Interviewer: The target is a carrier domain-containing protein from Streptomyces.

Target sequence: MVREWDEHFDGLMRQVLKGLPAGAEIVPDLDLAAQGVDSMAIVELIVQVEETYGIVFPDEAIHPETFATPSALWKAISGQISPERSGEGL

Starting minibinder: PSEEEEIRRRKRDKRRIEIIKKLIKLLLKEGGLSEEEKKKIENELKKIEEKHPGDVEEALKELKKLLKFVEKLVKLAKAAKAAAKKKKQ

Folding the sequences together gives this model.
Amino acid sequence: MVREWDEHFDGLMRQVLKGLPAGAEIVPDLDLAAQGVDSMAIVELIVQVEETYGIVFPDEAIHPETFATPSALWKAISGQISPERSGEGL
Amino acid sequence: PSEEEEIRRRKRDKRRIEIIKKLIKLLLKEGGLSEEEKKKIENELKKIEEKHPGDVEEALKELKKLLKFVEKLVKLAKAAKAAAKKKKQ
């Protein structure tokens, strides 16, 4: 298994990526904007992620870089589920 | 629909409204738009908030339209800037 995220997140990404071939792997660094994911798709994705994982994104997590790639979004989700396990600088 | 479903739907719509407002403001910060254009959009955002204080559904409809409009403007502004850079090279 080379996927860095769980099956639930993978399903959400497939719903957003309308042109993705069935069974194709989602590249972690995929440019979501280039795939046609617009601002309204991001709104729905945030709402669906919050419901799926029982989280609420803080204001600073709602940022263009967070939604640039599947990997960036998954890291933001993981940080909200397990705050102690998010990256630290010190 | 049950009262519980209506409450959940309204809560989700209020959350959508919050997210849309943040995305509009981030798009204005990302730039490409003039200060005059930014002011016009910020005024429209304020008008939508004042016009529909208790009507979550109508406010959401207007905010979705504004978000799509602002996103289009920012994309066009970025494209024009990129095209101008290419021609100067």

All structures and binding outcomes here are computed predictions, not measurements.

The first variant is I19V/L23A/L27T, in binder helix 1. I19 rests against target V43 and I46, L23 meets target I42, and L27 grazes target S39. Would it be predicted to bind any differently from the starting design?

Designer: Yes, far more weakly. V19 keeps the same partners, but A23 and T27 have no lasting contact, and binder R16 and E71 lose some packing. Shrinking three side chains together probably leaves the hydrophobic surface poorly covered. The starting design remains the parent, the best design so far.

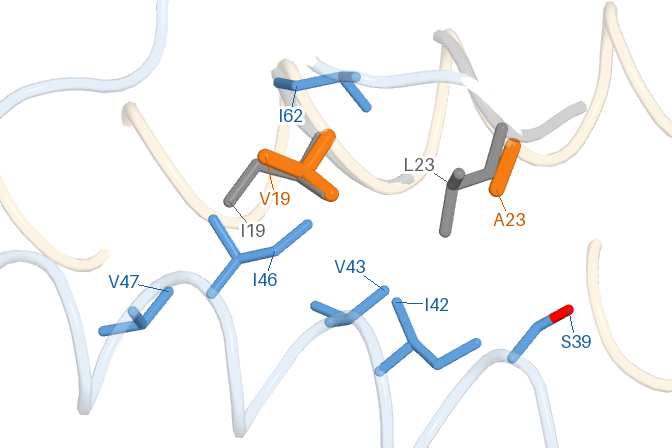
I19V and L23A near target S39, I42, V43, I46, V47 and I62, with old side chains gray, new ones orange and target residues blue. Throughout, dashed lines are the polar contacts of just the one model drawn; the text follows the consensus of the predictions, so the two can differ.

Interviewer: In helix 1, R12 forms a salt bridge with target E51, and L26 touches target P64. K86, in helix 3, has no stable target contact. What is the verdict on R12K/L26V/K86L: tighter, looser or the same?

Designer: Tighter, by prediction. K12 keeps the salt bridge and now lies against target V47, V26 meets target H63 as well as P64, and L86 stays off the interface. Binder I19 and L23 also reach target I62, and binder E30 hydrogen-bonds to target H63. The helix may sit better against that target loop, though no single substitution can take the credit. This becomes the parent.

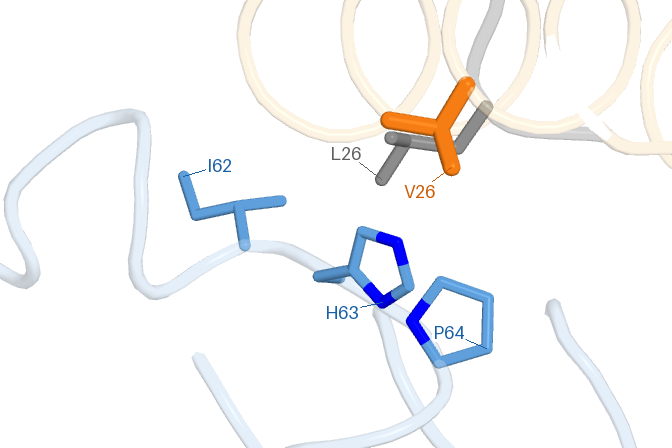
L26V beside target I62, H63 and P64.

Interviewer: Binder R16 lies across target V43, E44 and V47, forming a salt bridge with E44. Further along helix 1, K22 touches target D59 and I62, and L23 also meets I62. What is the binding consequence of R16Y/K22Y/L23Q?

Designer: Greatly reduced binding is predicted. The tyrosines keep the old neighbours, Y16 adds target M40, and Q23 shifts to target V43. But the E44 salt bridge goes, as does binder E30's hydrogen bond. Aromatic bulk may be a poor exchange for positive charge beside acidic residues. The parent stays.

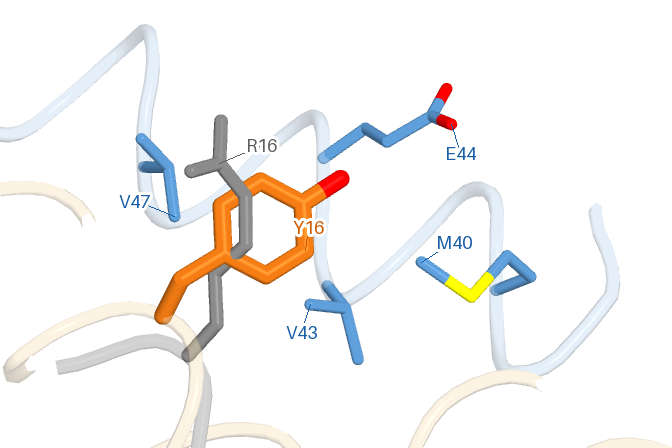
R16Y among target M40, V43, E44 and V47.

Interviewer: Assume L23Q/L27F is introduced in helix 1, where L23 touches target I62 and L27 now has no lasting contact. Is binding predicted to drop?

Designer: No, it's predicted to rise. Q23 hydrogen-bonds to the backbone of target S39, and F27 brushes the same residue. An amide suits an available backbone group, and the larger ring may help fill the interface edge, but this variant cannot separate the two. Both substitutions are carried into the new parent.

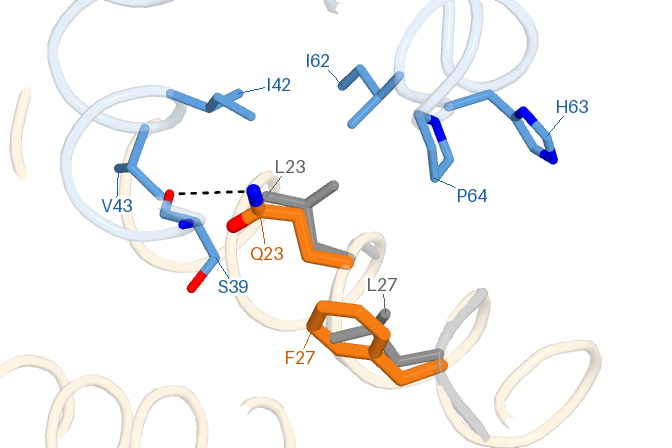
L23Q and L27F near target S39, I42, V43, I62, H63 and P64.

Interviewer: Binder R16 pairs with target E44, and K64, in helix 3, leans on target M40. Does R16H/K64V leave binding unchanged?

Designer: No, predicted binding goes down. H16 still covers target V43 and V47, and V64 still meets M40. However, the mostly neutral histidine offers E44 a hydrogen bond in place of a salt bridge, which is a plausible cost. Neither substitution is kept.

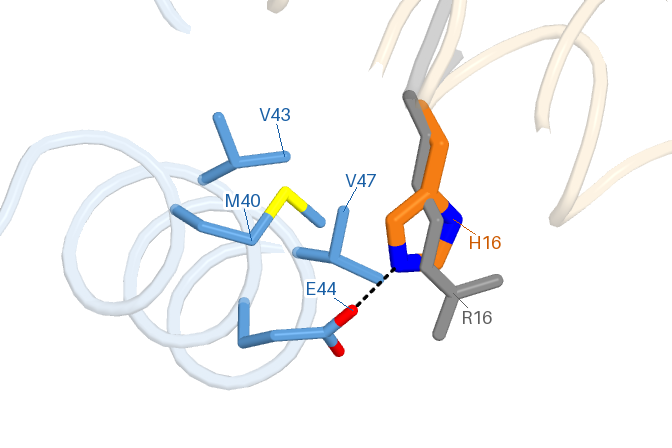
R16H with target M40, V43, E44 and V47.

Interviewer: Binder P1 sits at the chain's start without a target partner, Q23 bonds to the target S39 backbone, and K68, in helix 3, rests on target M40. Tell me whether P1S/Q23L/K68N affects binding.

Designer: It doesn't appear to in the predictions. S1 makes no contact, L23 returns to target I62, and N68 only skims M40. Leucine's packing may make up for the lost hydrogen bond, and a long side chain at 68 seems dispensable. The parent stands.

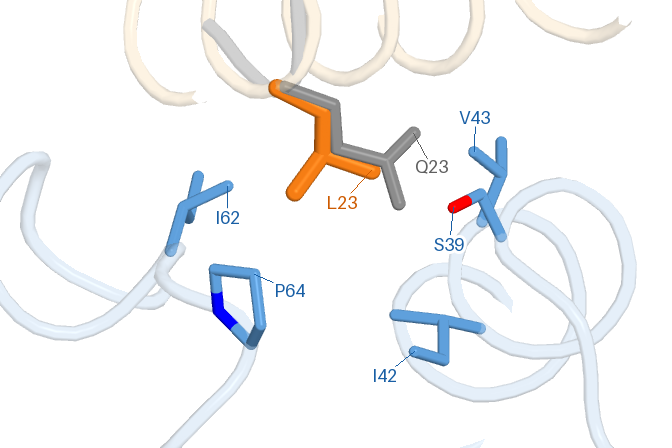
Q23L near target S39, I42, V43, I62 and P64.

Interviewer: Binder K21 in helix 1, E36 in helix 2 and P53 in a loop all lack stable target contacts. Would K21R/E36K/P53A bind any differently from the parent?

Designer: No, essentially no differently, as modelled. The replacements don't engage the target either, which probably explains why even a charge reversal is tolerated. The parent is retained.

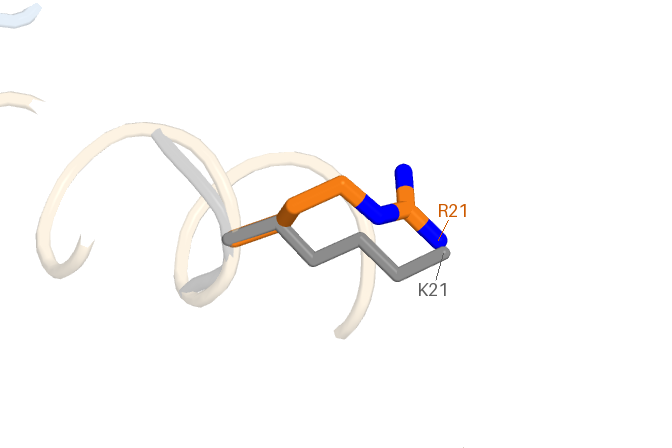
K21R, with no target residue close enough to be drawn.

Interviewer: In helix 1, R8 has no target partner, while R16 spans target V43, E44 and V47. Your verdict on R8Y/R16P: tighter, looser or the same?

Designer: Looser, in the prediction. Y8 stays out of contact, P16 only grazes V43 and V47, and binder K12 slips off V47. Proline removes the salt bridge and lacks the backbone NH that a helix uses for hydrogen bonding, so both charge and shape may suffer. The variant is set aside.

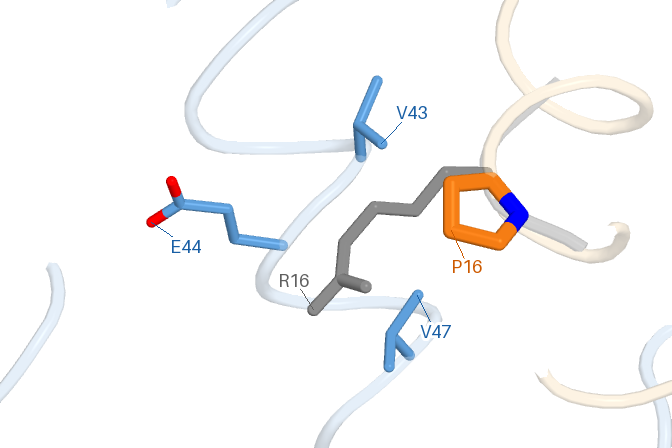
R16P facing target V43, E44 and V47.

Interviewer: Q23L/K40D/P53A replaces the glutamine bonded to target S39, plus two noncontacting residues in binder helix 2 and a loop. How would you summarise its effect?

Designer: Unaltered binding is predicted, so the parent stays. L23 meets target I62, while D40 and A53 remain off the interface. Binder F27 takes over from V26 against target P64, so the contacts gained may simply balance those lost.

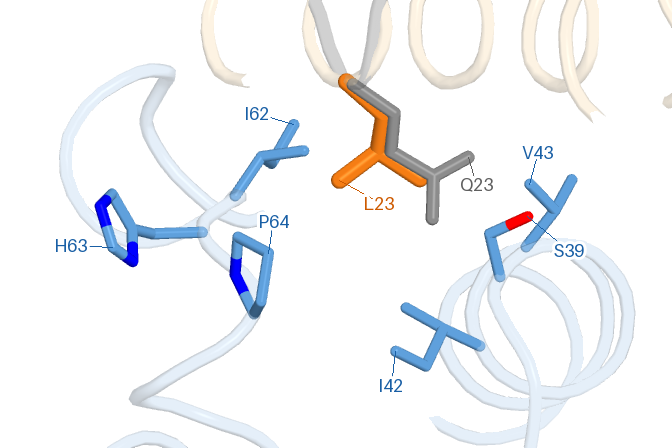
Q23L beside target S39, I42, V43, I62, H63 and P64.

Interviewer: Neither E37 in binder helix 2 nor A59 in helix 3 holds a target contact. With E37Q/A59K, is binding predicted to drop?

Designer: No, it's predicted to stay level. Neither new side chain engages the target. The binder becomes more positive, but extra charge seems to offer little without an acidic partner in reach. The parent is unchanged.

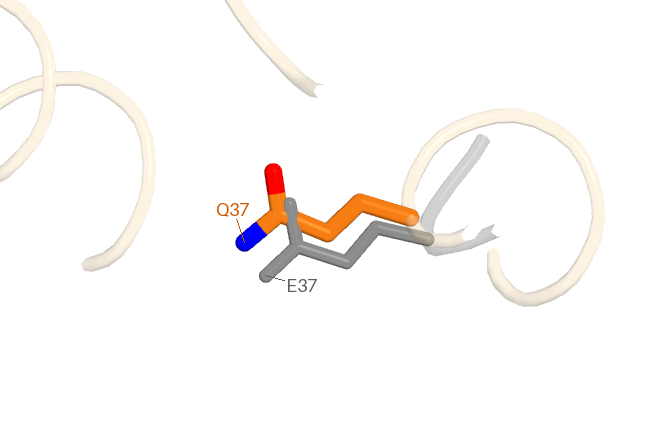
E37Q, with no target residue near enough to show.

Interviewer: In helix 1, K22 touches target D59 and I62, and V26 touches target H63 and P64. In helix 3, L67 covers target S39 and M40. Does K22R/V26G/L67V leave binding unchanged?

Designer: No, computed binding goes down. R22 adds a hydrogen bond to the D59 backbone, but G26 loses both partners, V67 scarcely reaches its own, and binder E30 lets go of H63. Lost nonpolar packing is a likely cause, and glycine may also loosen the helix. None of these is carried forward.

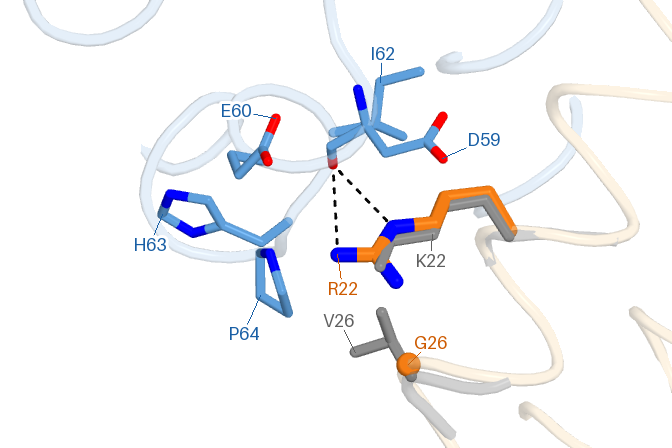
K22R and V26G along target D59, E60, I62, H63 and P64.

Interviewer: Binder R15, in helix 1, forms a salt bridge with target E50 and a hydrogen bond to the target F57 backbone. Binder Q23 and L67 both contact target S39, and L67 also meets target M40. Does R15K/Q23H/L67Y affect binding?

Designer: It seems to: predicted binding weakens sharply. K15 pairs with target E51 and loses both of arginine's partners. H23 moves to target I62 and F67, while binder Y67 stays on S39 and M40. Lysine keeps the charge but may be unable to bridge two sites as arginine's broad guanidinium group does. The other substitutions could contribute too. The parent holds.

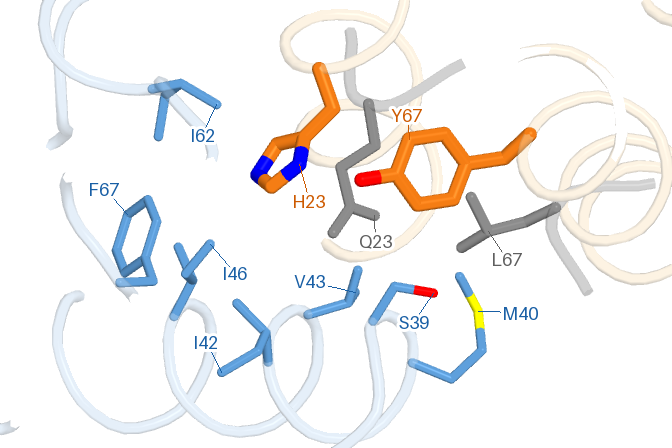
Q23H and L67Y near target S39, M40, I42, V43, I46, I62 and F67.

Interviewer: E3, early in binder helix 1, has no target contact, and Q23 has its backbone bond to target S39. Would E3L/Q23L bind any differently from the parent?

Designer: No, the prediction is about the same, and the parent stays. L3 makes no contact, L23 meets target I62, and binder F27 again replaces V26 on target P64. The repeated tolerance of leucine at 23 hints that F27 matters to the earlier gain, although its light contact in the parent doesn't explain how.

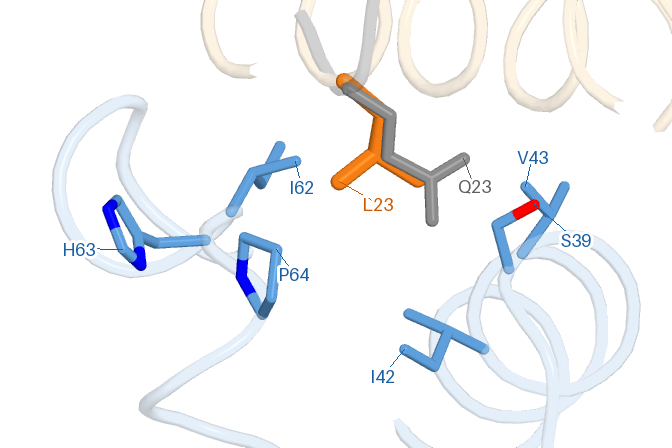
Q23L with target S39, I42, V43, I62, H63 and P64.

Interviewer: Binder K40 and L45 are in helix 2, neither in steady contact with the target. Is K40D/L45Q tighter, looser or the same?

Designer: The same, as computed. D40 and Q45 remain outside the interface, and binder Q23 adds some packing against target S39. Helix 2 appears to have little direct role in recognition. The parent carries on.

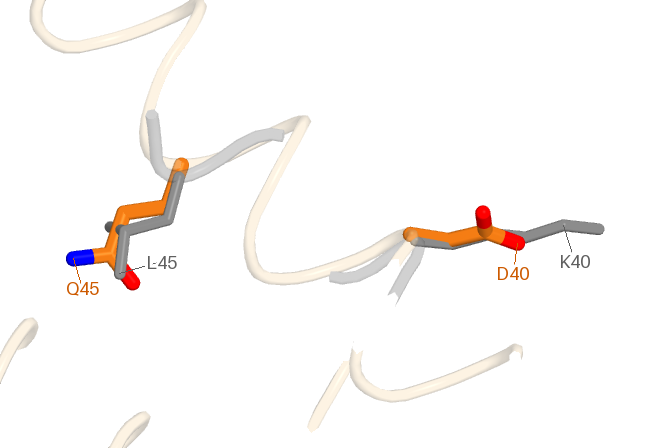
K40D and L45Q, with no target residue within drawing range.

Interviewer: Back in helix 1, R16 pairs with target E44, K22 lies against target D59 and I62, and F27 brushes target S39. What is the binding consequence of R16Y/K22E/F27P?

Designer: Much reduced binding is predicted. Y16 trades the salt bridge for a hydrogen bond, E22 puts a negative charge beside D59, and P27 loses contact. Binder Q23's backbone bond goes too. Lost attraction, added repulsion and a proline within the helix could all contribute, and the variant is dropped.

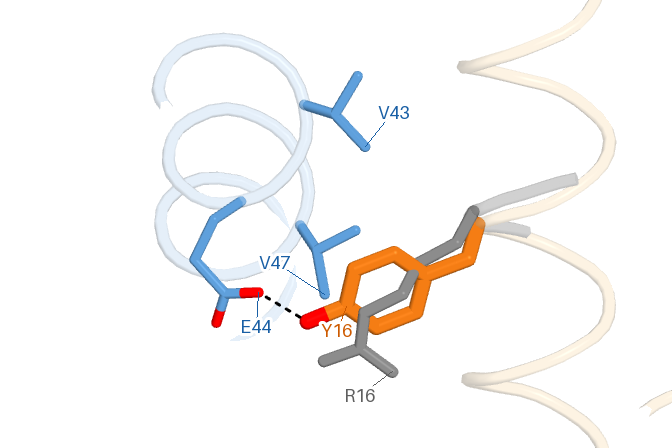
R16Y against target V43, E44 and V47.

Interviewer: Assume K22R/K68T is introduced, changing the helix 1 lysine on target D59 and I62 and a helix 3 lysine on target M40. Is binding predicted to drop?

Designer: No, it's predicted to hold level. R22 keeps both neighbours and hydrogen-bonds to the D59 backbone, while T68 loses M40. The effects may be small or may cancel. This also suggests that the loss with K22R/V26G/L67V comes from its other substitutions. The parent remains.

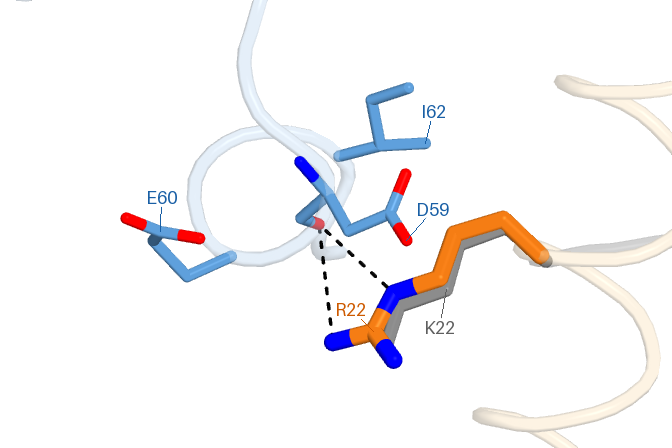
K22R beside target D59, E60 and I62.

Interviewer: Binder K12 and R16, a helical turn apart, form salt bridges with target E51 and E44 respectively. Does K12H/R16H leave binding unchanged?

Designer: No, predicted binding falls steeply. Both histidines still lie against the target, and H12 hydrogen-bonds to E51, but both salt bridges vanish. Binder Q23 and E30 lose their hydrogen bonds as well. Although binder K22 gains a salt bridge with target D59, it apparently cannot replace charge pairing at these glutamates. The parent is kept.

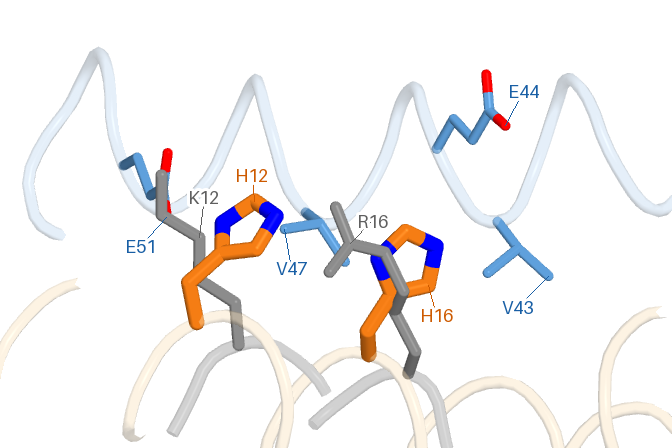
K12H and R16H facing target V43, E44, V47 and E51.

Interviewer: Binder R15 links target E50 and the F57 backbone, and binder K64 rests on target M40. Tell me whether R15Y/K64L affects binding.

Designer: It seems to: modelled binding weakens greatly. Y15 touches target V47 and hydrogen-bonds to E50, but the salt bridge and backbone bond are gone, and binder R16 loses some packing. Since L64 still meets M40, position 15 is the likelier cause, though it isn't changed alone. The parent stays.

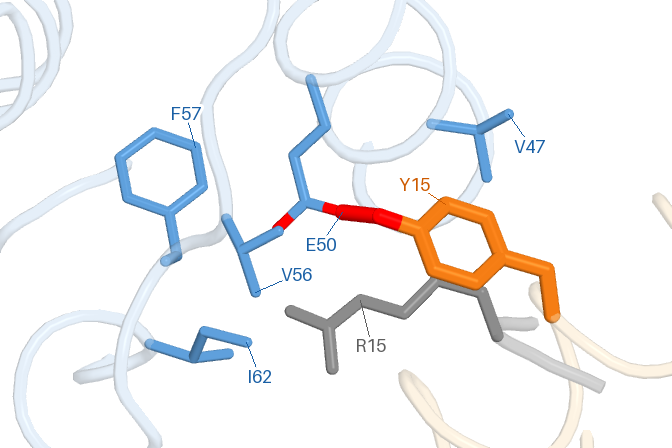
R15Y among target V47, E50, V56, F57 and I62.

Interviewer: Which design is best overall?

Designer: The one carrying R12K/L23Q/L26V/L27F/K86L. It is predicted to bind better than the start, and its interface is modelled with confidence.

Final sequence: PSEEEEIRRRKKDKRRIEIIKKQIKVFLKEGGLSEEEKKKIENELKKIEEKHPGDVEEALKELKKLLKFVEKLVKLAKAAKAAAKLKKQ

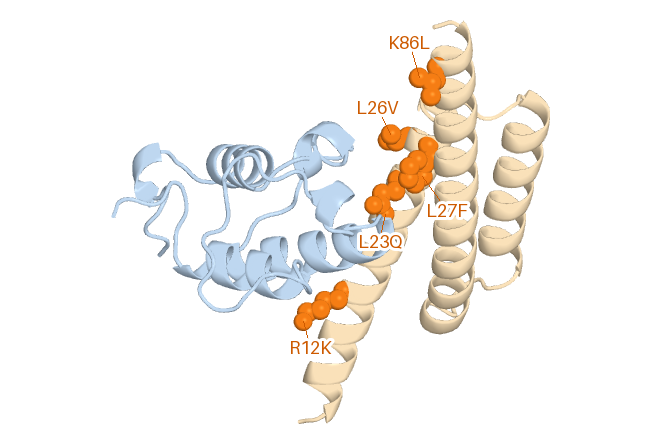
The whole final complex, with the target pale blue, the binder pale orange and side chains that differ from the start as orange spheres.

Interviewer: What does this target want from a binder?

Designer: The predictions favor a helix that combines well-placed positive charges with nonpolar packing. Binder K12, R15 and R16 pair with target E51, E50 and E44, and R15 also reaches the target F57 backbone. Every variant replacing R15 or R16 has weaker predicted binding, though each carries other substitutions.

Further along, binder I19 and I20 cover the hydrophobic patch around target V43. Position 22 accepts lysine or arginine, and 23 accepts glutamine or leucine. The favored design has valine at 26 and glutamate at 30 against the target's H63 loop, with phenylalanine at 27. From helix 3, L67 covers target S39 and M40, and E71 hydrogen-bonds to S39. Position 68 and the sampled helix 2 sites appear tolerant.

The predictions argue against neutral replacements for the salt-bridging residues, an acid beside target D59, proline or glycine along the contact face of helix 1, and shrinking several nonpolar interface side chains at once.